# Nanobody variants against an Spx/MgsR family transcriptional regulator

The target was a transcriptional regulator of the Spx/MgsR family.

Target sequence: MRIYYYPACGTCKKALKWLDENKIGYEKRHIVEANLTVKEVEDIYKKSGLPIQKMFNTSGRVYKELNLKEKLKDMTEKEKLELLASDGMLLKRPILVNRTFALIGFKEDEYREKLL

Starting nanobody, numbered sequentially along the chain: QVQLVESGGGVVQPGRSLRLSCAASGFTISGLYMGWYRQAPGKQRELVASIYVVLGITNYADSVKGRFTISRDNSKNTMYLQMNSLKPEDTAVYYCAKILSYALTDLVSYWGQGTQVTVSS

All structures and outcomes described here were predicted by computation, and none was checked by experiment.

1. The L100Y/Y102D variant came out far behind the starting design in the prediction. In the binder's CDR3, Leu100 had rested against target Val32 and Asn35, while Tyr102 had lain against target Val62 and Leu66 and hydrogen-bonded through its backbone to Asp87. The variant could not be placed reliably on the target. Putting a carboxylate beside nonpolar side chains may have been costly, but the effects of the two changes were not separated.

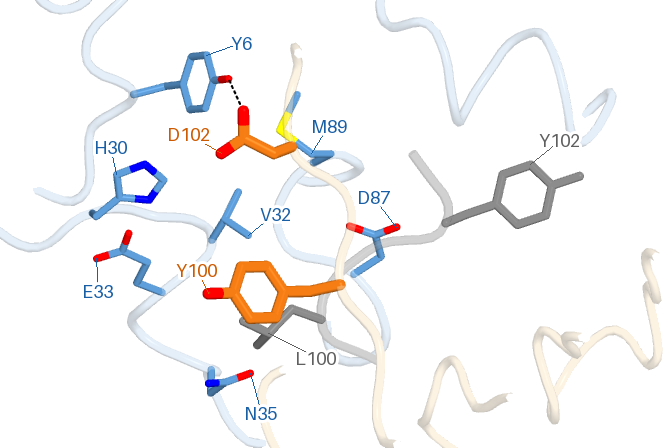
L100Y/Y102D, with old side chains in gray, new ones in orange and target residues, including Val32, Asn35 and Asp87, in blue. Only one of the repeated predictions is pictured each time, with dashes for its possible hydrogen bonds; the description keeps to bonds found in a majority of the models.

2. With L32P/S101R, the nanobody was much less likely to bind than the starting design, by the model. Leu32 in CDR1 had contacted target Ser86, and Ser101 in CDR3 had hydrogen-bonded to target Asp87. Again no dependable binding arrangement emerged. Proline restricts the backbone and arginine needs far more room than serine, so either could have disturbed the fit.

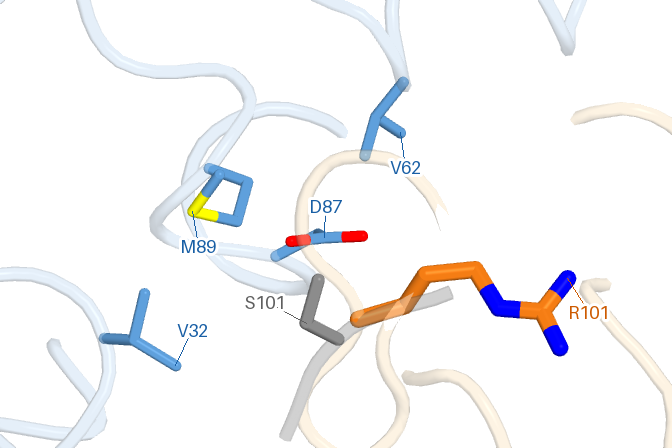
S101R, with the variant laid onto the earlier design's pose, near target Val32, Val62, Asp87 and Met89.

3. The single change S109A was far superior to the starting design by the score and gave the best design so far. This CDR3 position only grazed target Asn35, whether as serine or alanine, and binder Tyr102 lost its contact with target Val62. The contacts did not explain why removing a hydroxyl helped so much.

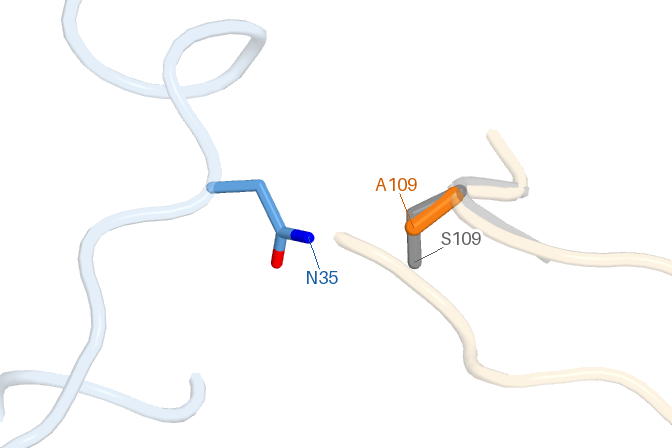
S109A beside target Asn35.

4. L100K came out far behind the best design so far in the prediction. The binder's leucine had leaned on target Asn35, whereas lysine formed a hydrogen bond to the backbone of target Glu33. A flexible, charged side chain is costly to draw out of water, and the new bond probably did not repay the loss of leucine's close fit.

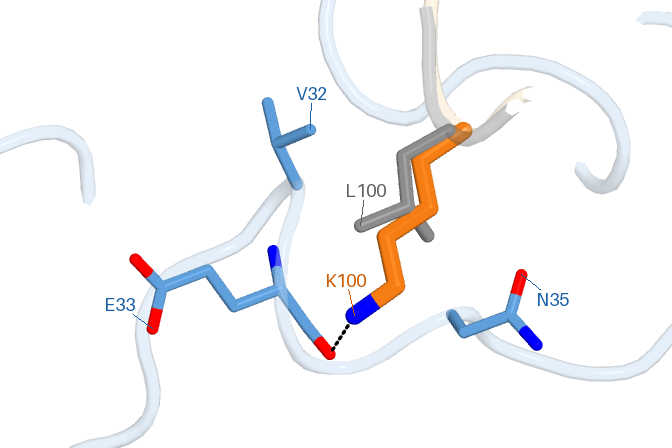
L100K with target Val32, Glu33 and Asn35.

5. Y52S/L55V, a pair of changes in CDR2, was inferior by the score. Binder Tyr52 had covered target Leu66, Leu83 and Ser86 and hydrogen-bonded to the last, while serine made no lasting contact. Binder Leu55 had nestled among target Leu66, Leu68, Lys71 and Leu83, but valine offered only a backbone hydrogen bond to Lys71. The shorter side chains probably left this largely nonpolar patch poorly covered, despite new contacts such as binder Val54 with target Leu83.

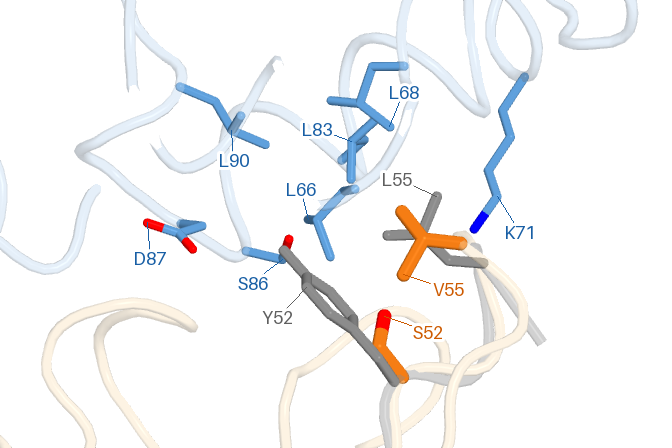
Y52S/L55V among target Leu66, Leu68, Lys71, Leu83 and Ser86.

6. By the model, Y52Q/S101N made binding much less likely. Binder Gln52 kept the hydrogen bond to target Ser86 but lost the ring's contacts with Leu66 and Leu83. Binder Asn101 still bonded to target Asp87 and also pressed against it, while binder Leu32 left target Ser86. Keeping the hydrogen bonds was apparently not enough without the nonpolar contacts, although neither change was tested alone.

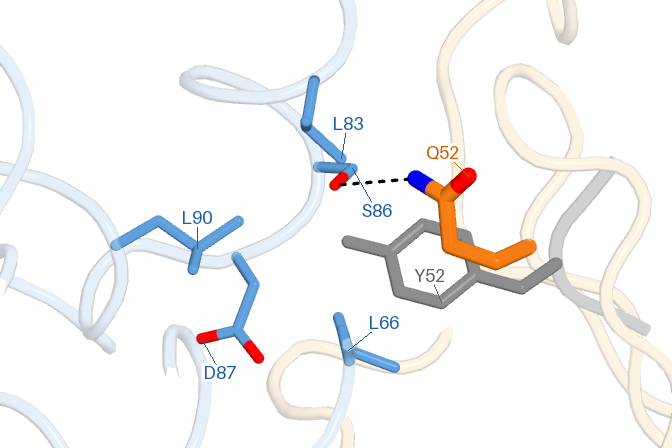
Y52Q with target Leu66, Leu83 and Ser86.

7. L107F came out behind in the prediction. Leu107 in CDR3 had only brushed target Val32, and phenylalanine found no steady contact, although binder Leu104 now met Val32. The ring thus added no contact of its own, and these small shifts gave no clear reason for the decline.

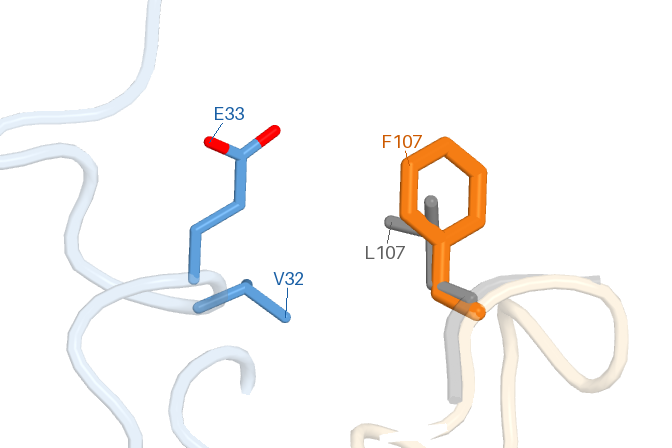
L107F near target Val32 and Glu33.

8. The A109D variant was inferior, by the score, to the best design so far. Aspartate formed a hydrogen bond to target Asn35, which alanine had scarcely reached. However, binder Lys98 and Tyr110 both lost their bonds to Asn35, and binder Tyr52 no longer rested on target Ser86. The carboxylate seemed to compete for a polar group that already had partners, a cost that new nonpolar contacts elsewhere did not offset.

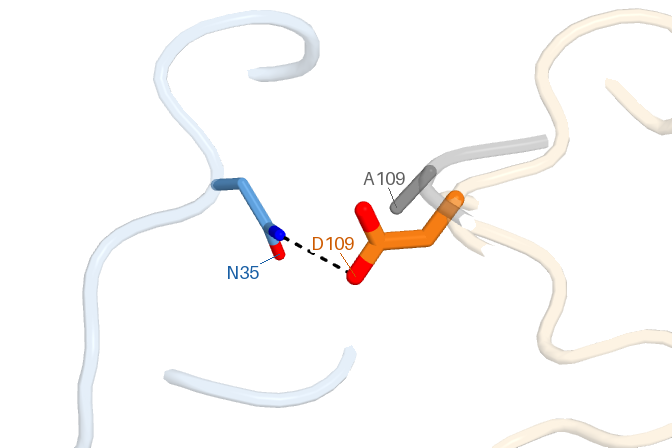
A109D beside target Asn35.

9. Y52W/S101T came out ahead in the prediction, and both changes were carried forward with Ala109. Binder Trp52 lacked tyrosine's hydrogen bond to target Ser86, but still covered Leu66, Leu83 and Ser86 and extended to Asp87 and Leu90. Binder Thr101 preserved the bond to target Asp87 and, being larger by a methyl group, also reached target Val32. Either addition could have accounted for the gain, which came even though binder Leu55 parted from target Leu66.

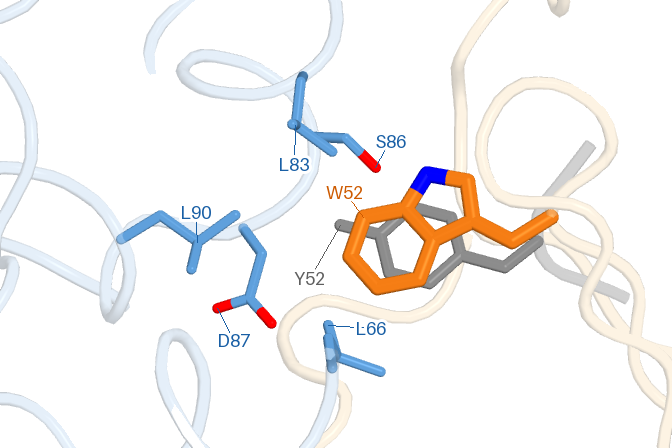
Y52W among target Leu66, Leu83, Ser86, Asp87 and Leu90.

10. The I57M/L100Y variant was less likely to bind, by the model, than the new best design so far. In CDR2, Met57 settled against target Leu66, which isoleucine had only skimmed. Binder Tyr100 kept leucine's contacts with target Val32 and Asn35 and added Glu33. The wider contact did not account for the result, though restraining a flexible methionine or accommodating a bulky ring may have carried a cost.

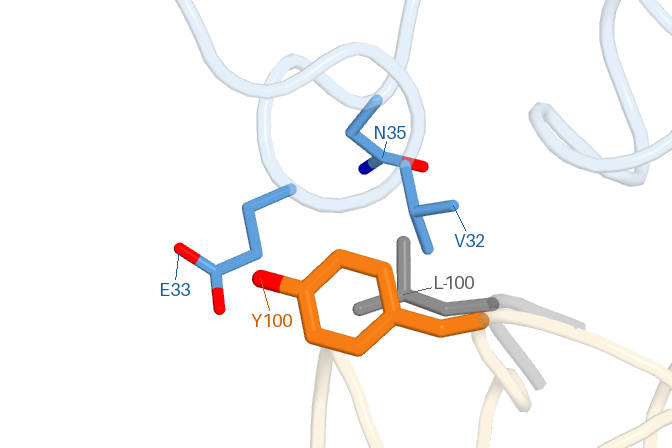
L100Y with target Val32, Glu33 and Asn35.

11. Changing CDR1 by L32H/Y33S gave a design that was far inferior by the score. Binder Leu32 had sat against target Ser86, whereas histidine made only glancing contact with Ser86 and Asn35. Serine at binder position 33 lost tyrosine's faint contact with Ser86. CDR2 contacts shifted too, with Val54 leaving target Glu79 and Leu55 leaving target Leu68, which suggested that the pair had altered how the neighbouring loop was seated.

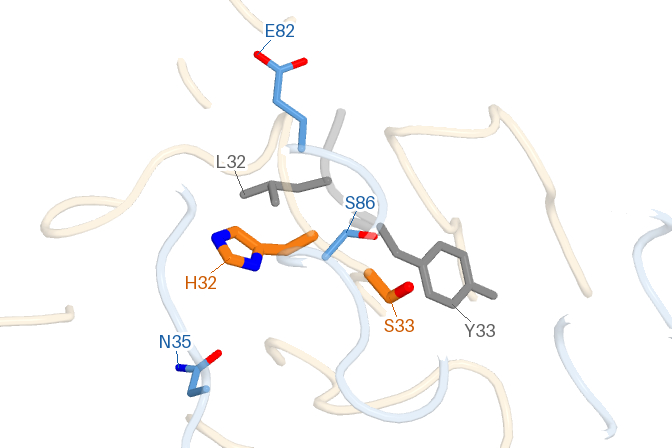
L32H/Y33S near target Asn35, Glu82 and Ser86.

12. L32A made the nanobody more likely to bind, by the model, and was kept. Alanine gave up most of leucine's contact with target Ser86, and binder Lys98 lost a hydrogen bond to that residue's backbone. In exchange, binder Gly31 bonded to Ser86 backbone to backbone, while binder Trp52 and Val54 gained contacts with target Val62 and Glu82, respectively. The smaller side chain probably let the CDR1 main chain approach the target.

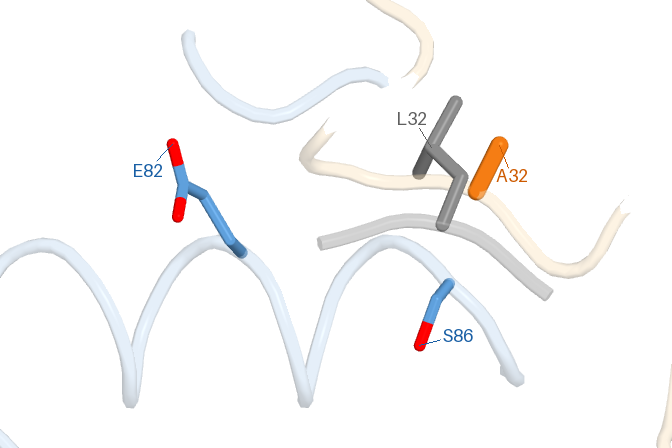
L32A with target Glu82 and Ser86.

13. W52L/L104N was superior by the score and became the best design so far. Binder Trp52 had by then spanned target Val62, Leu66, Leu83, Ser86, Asp87 and Leu90, with a hydrogen bond to Ser86, whereas leucine touched only Leu83. Position 104 in CDR3 had no stable target contact before or after. The backbones of binder Gly31 and Ala32 gained hydrogen bonds to Ser86, so removing the large ring may have made room for CDR1, although an indirect contribution from Asn104 remained possible.

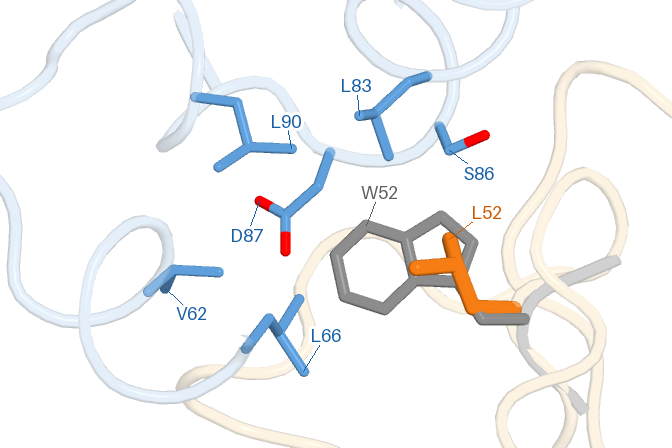
W52L among target Val62, Leu66, Leu83, Ser86, Asp87 and Leu90.

14. In the prediction, V54L/T101S came out behind. Leu54 in CDR2 met the same target residues as valine, namely Glu79, Glu82 and Leu83. Binder Ser101 held the bond to target Asp87 but lost threonine's contact with Val32. The newly gained CDR1 bonds to target Ser86 disappeared, as did the contact of binder Leu55 with target Leu83. Extra bulk at position 54, the missing methyl at 101, or both may have loosened the fit.

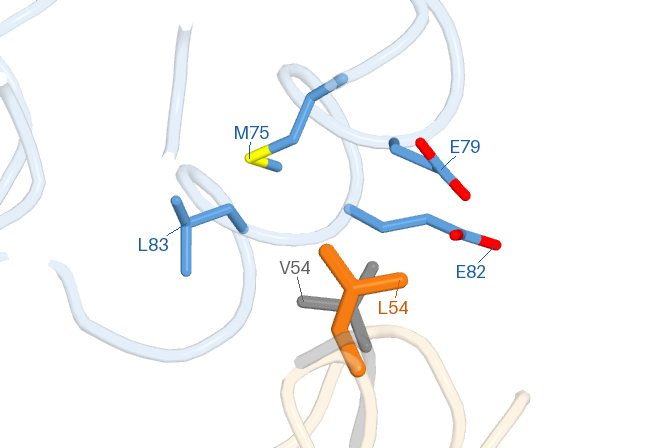
V54L with target Met75, Glu79, Glu82 and Leu83.

15. V54F/T101S was far inferior to the best design so far by the score. Binder Phe54 lay against target Met75 and Glu79, giving up Glu82 and Leu83, and Ser101 again kept only its bond to target Asp87. Binder Ser30 lost its hydrogen bond to target Glu82, and Gly31 its bonds to target Ser86. Because the preceding variant shared T101S, the steeper decline pointed to phenylalanine, whose ring perhaps held CDR1 away from the target helix.

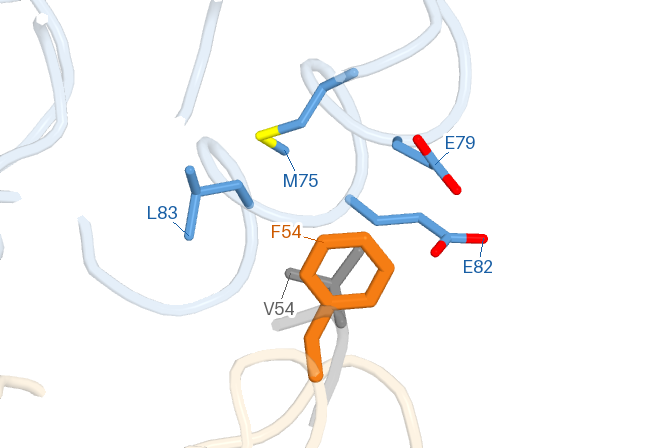
V54F with target Met75, Glu79, Glu82 and Leu83.

16. With G31H/K98Y, binding was less likely by the model. Binder His31 contacted target Val38 and Glu82 and hydrogen-bonded to the latter, but glycine's backbone bonds to target Ser86 were gone. Binder Tyr98 bonded to target Asn35, as lysine had, and also lay against it. Binder Ser30, Ala32 and Tyr110 lost their respective bonds to target Glu82, Ser86 and Asn35. The larger side chains appeared to displace more useful interactions than they supplied.

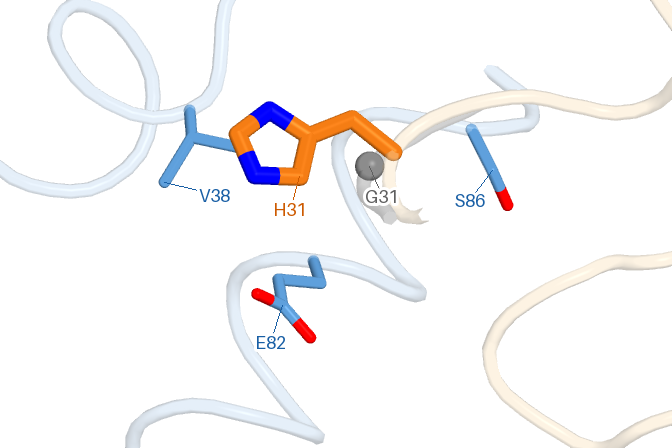
G31H near target Val38, Glu82 and Ser86.

The best design overall was variant 13, which differed from the start by L32A/Y52L/S101T/L104N/S109A. It came out far ahead of the starting design in the prediction, and its interface was modelled with confidence.

Final sequence: QVQLVESGGGVVQPGRSLRLSCAASGFTISGAYMGWYRQAPGKQRELVASILVVLGITNYADSVKGRFTISRDNSKNTMYLQMNSLKPEDTAVYYCAKILTYANTDLVAYWGQGTQVTVSS

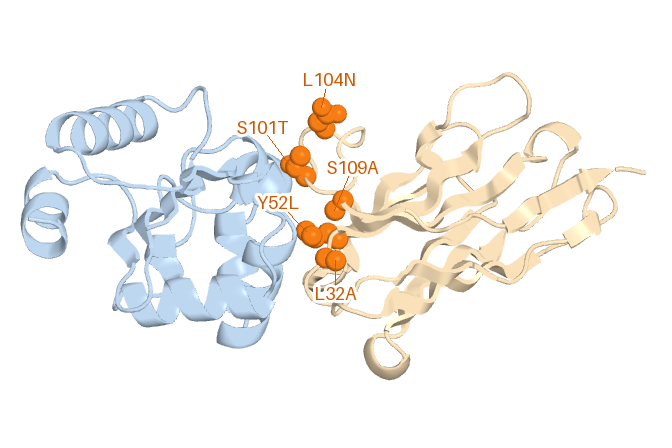
The whole final complex, with the target in pale blue, the binder in pale orange and side chains that differ from the start as orange spheres.

Against this target, the predictions favored a compact CDR1, with Ser30 bonding to target Glu82 and the backbones of Gly31 and Ala32 bonding to target Ser86. In CDR2 they favored moderately sized nonpolar side chains: Leu52, Val54 and Leu55 gathered around target Leu83, with Ile57 against target Lys71. In CDR3, the preferred design used Lys98 and Tyr110 as hydrogen-bond partners for target Asn35, and Leu100 and Thr101 to cover target Val32. Binder Thr101 and the Tyr102 backbone bonded to target Asp87, while that tyrosine lay along target Val62, Glu65 and Leu66. Alanine was preferred at binder position 109.

The predictions disfavored lysine at binder position 100, aspartate at 109 and phenylalanine at 54 or 107. On the weaker evidence of paired changes, they also disfavored bulky replacements at 31 or 32 and serine or glutamine at 52. Added contacts often failed to help when they came at the expense of the existing hydrogen bonds to target Asn35 and Ser86.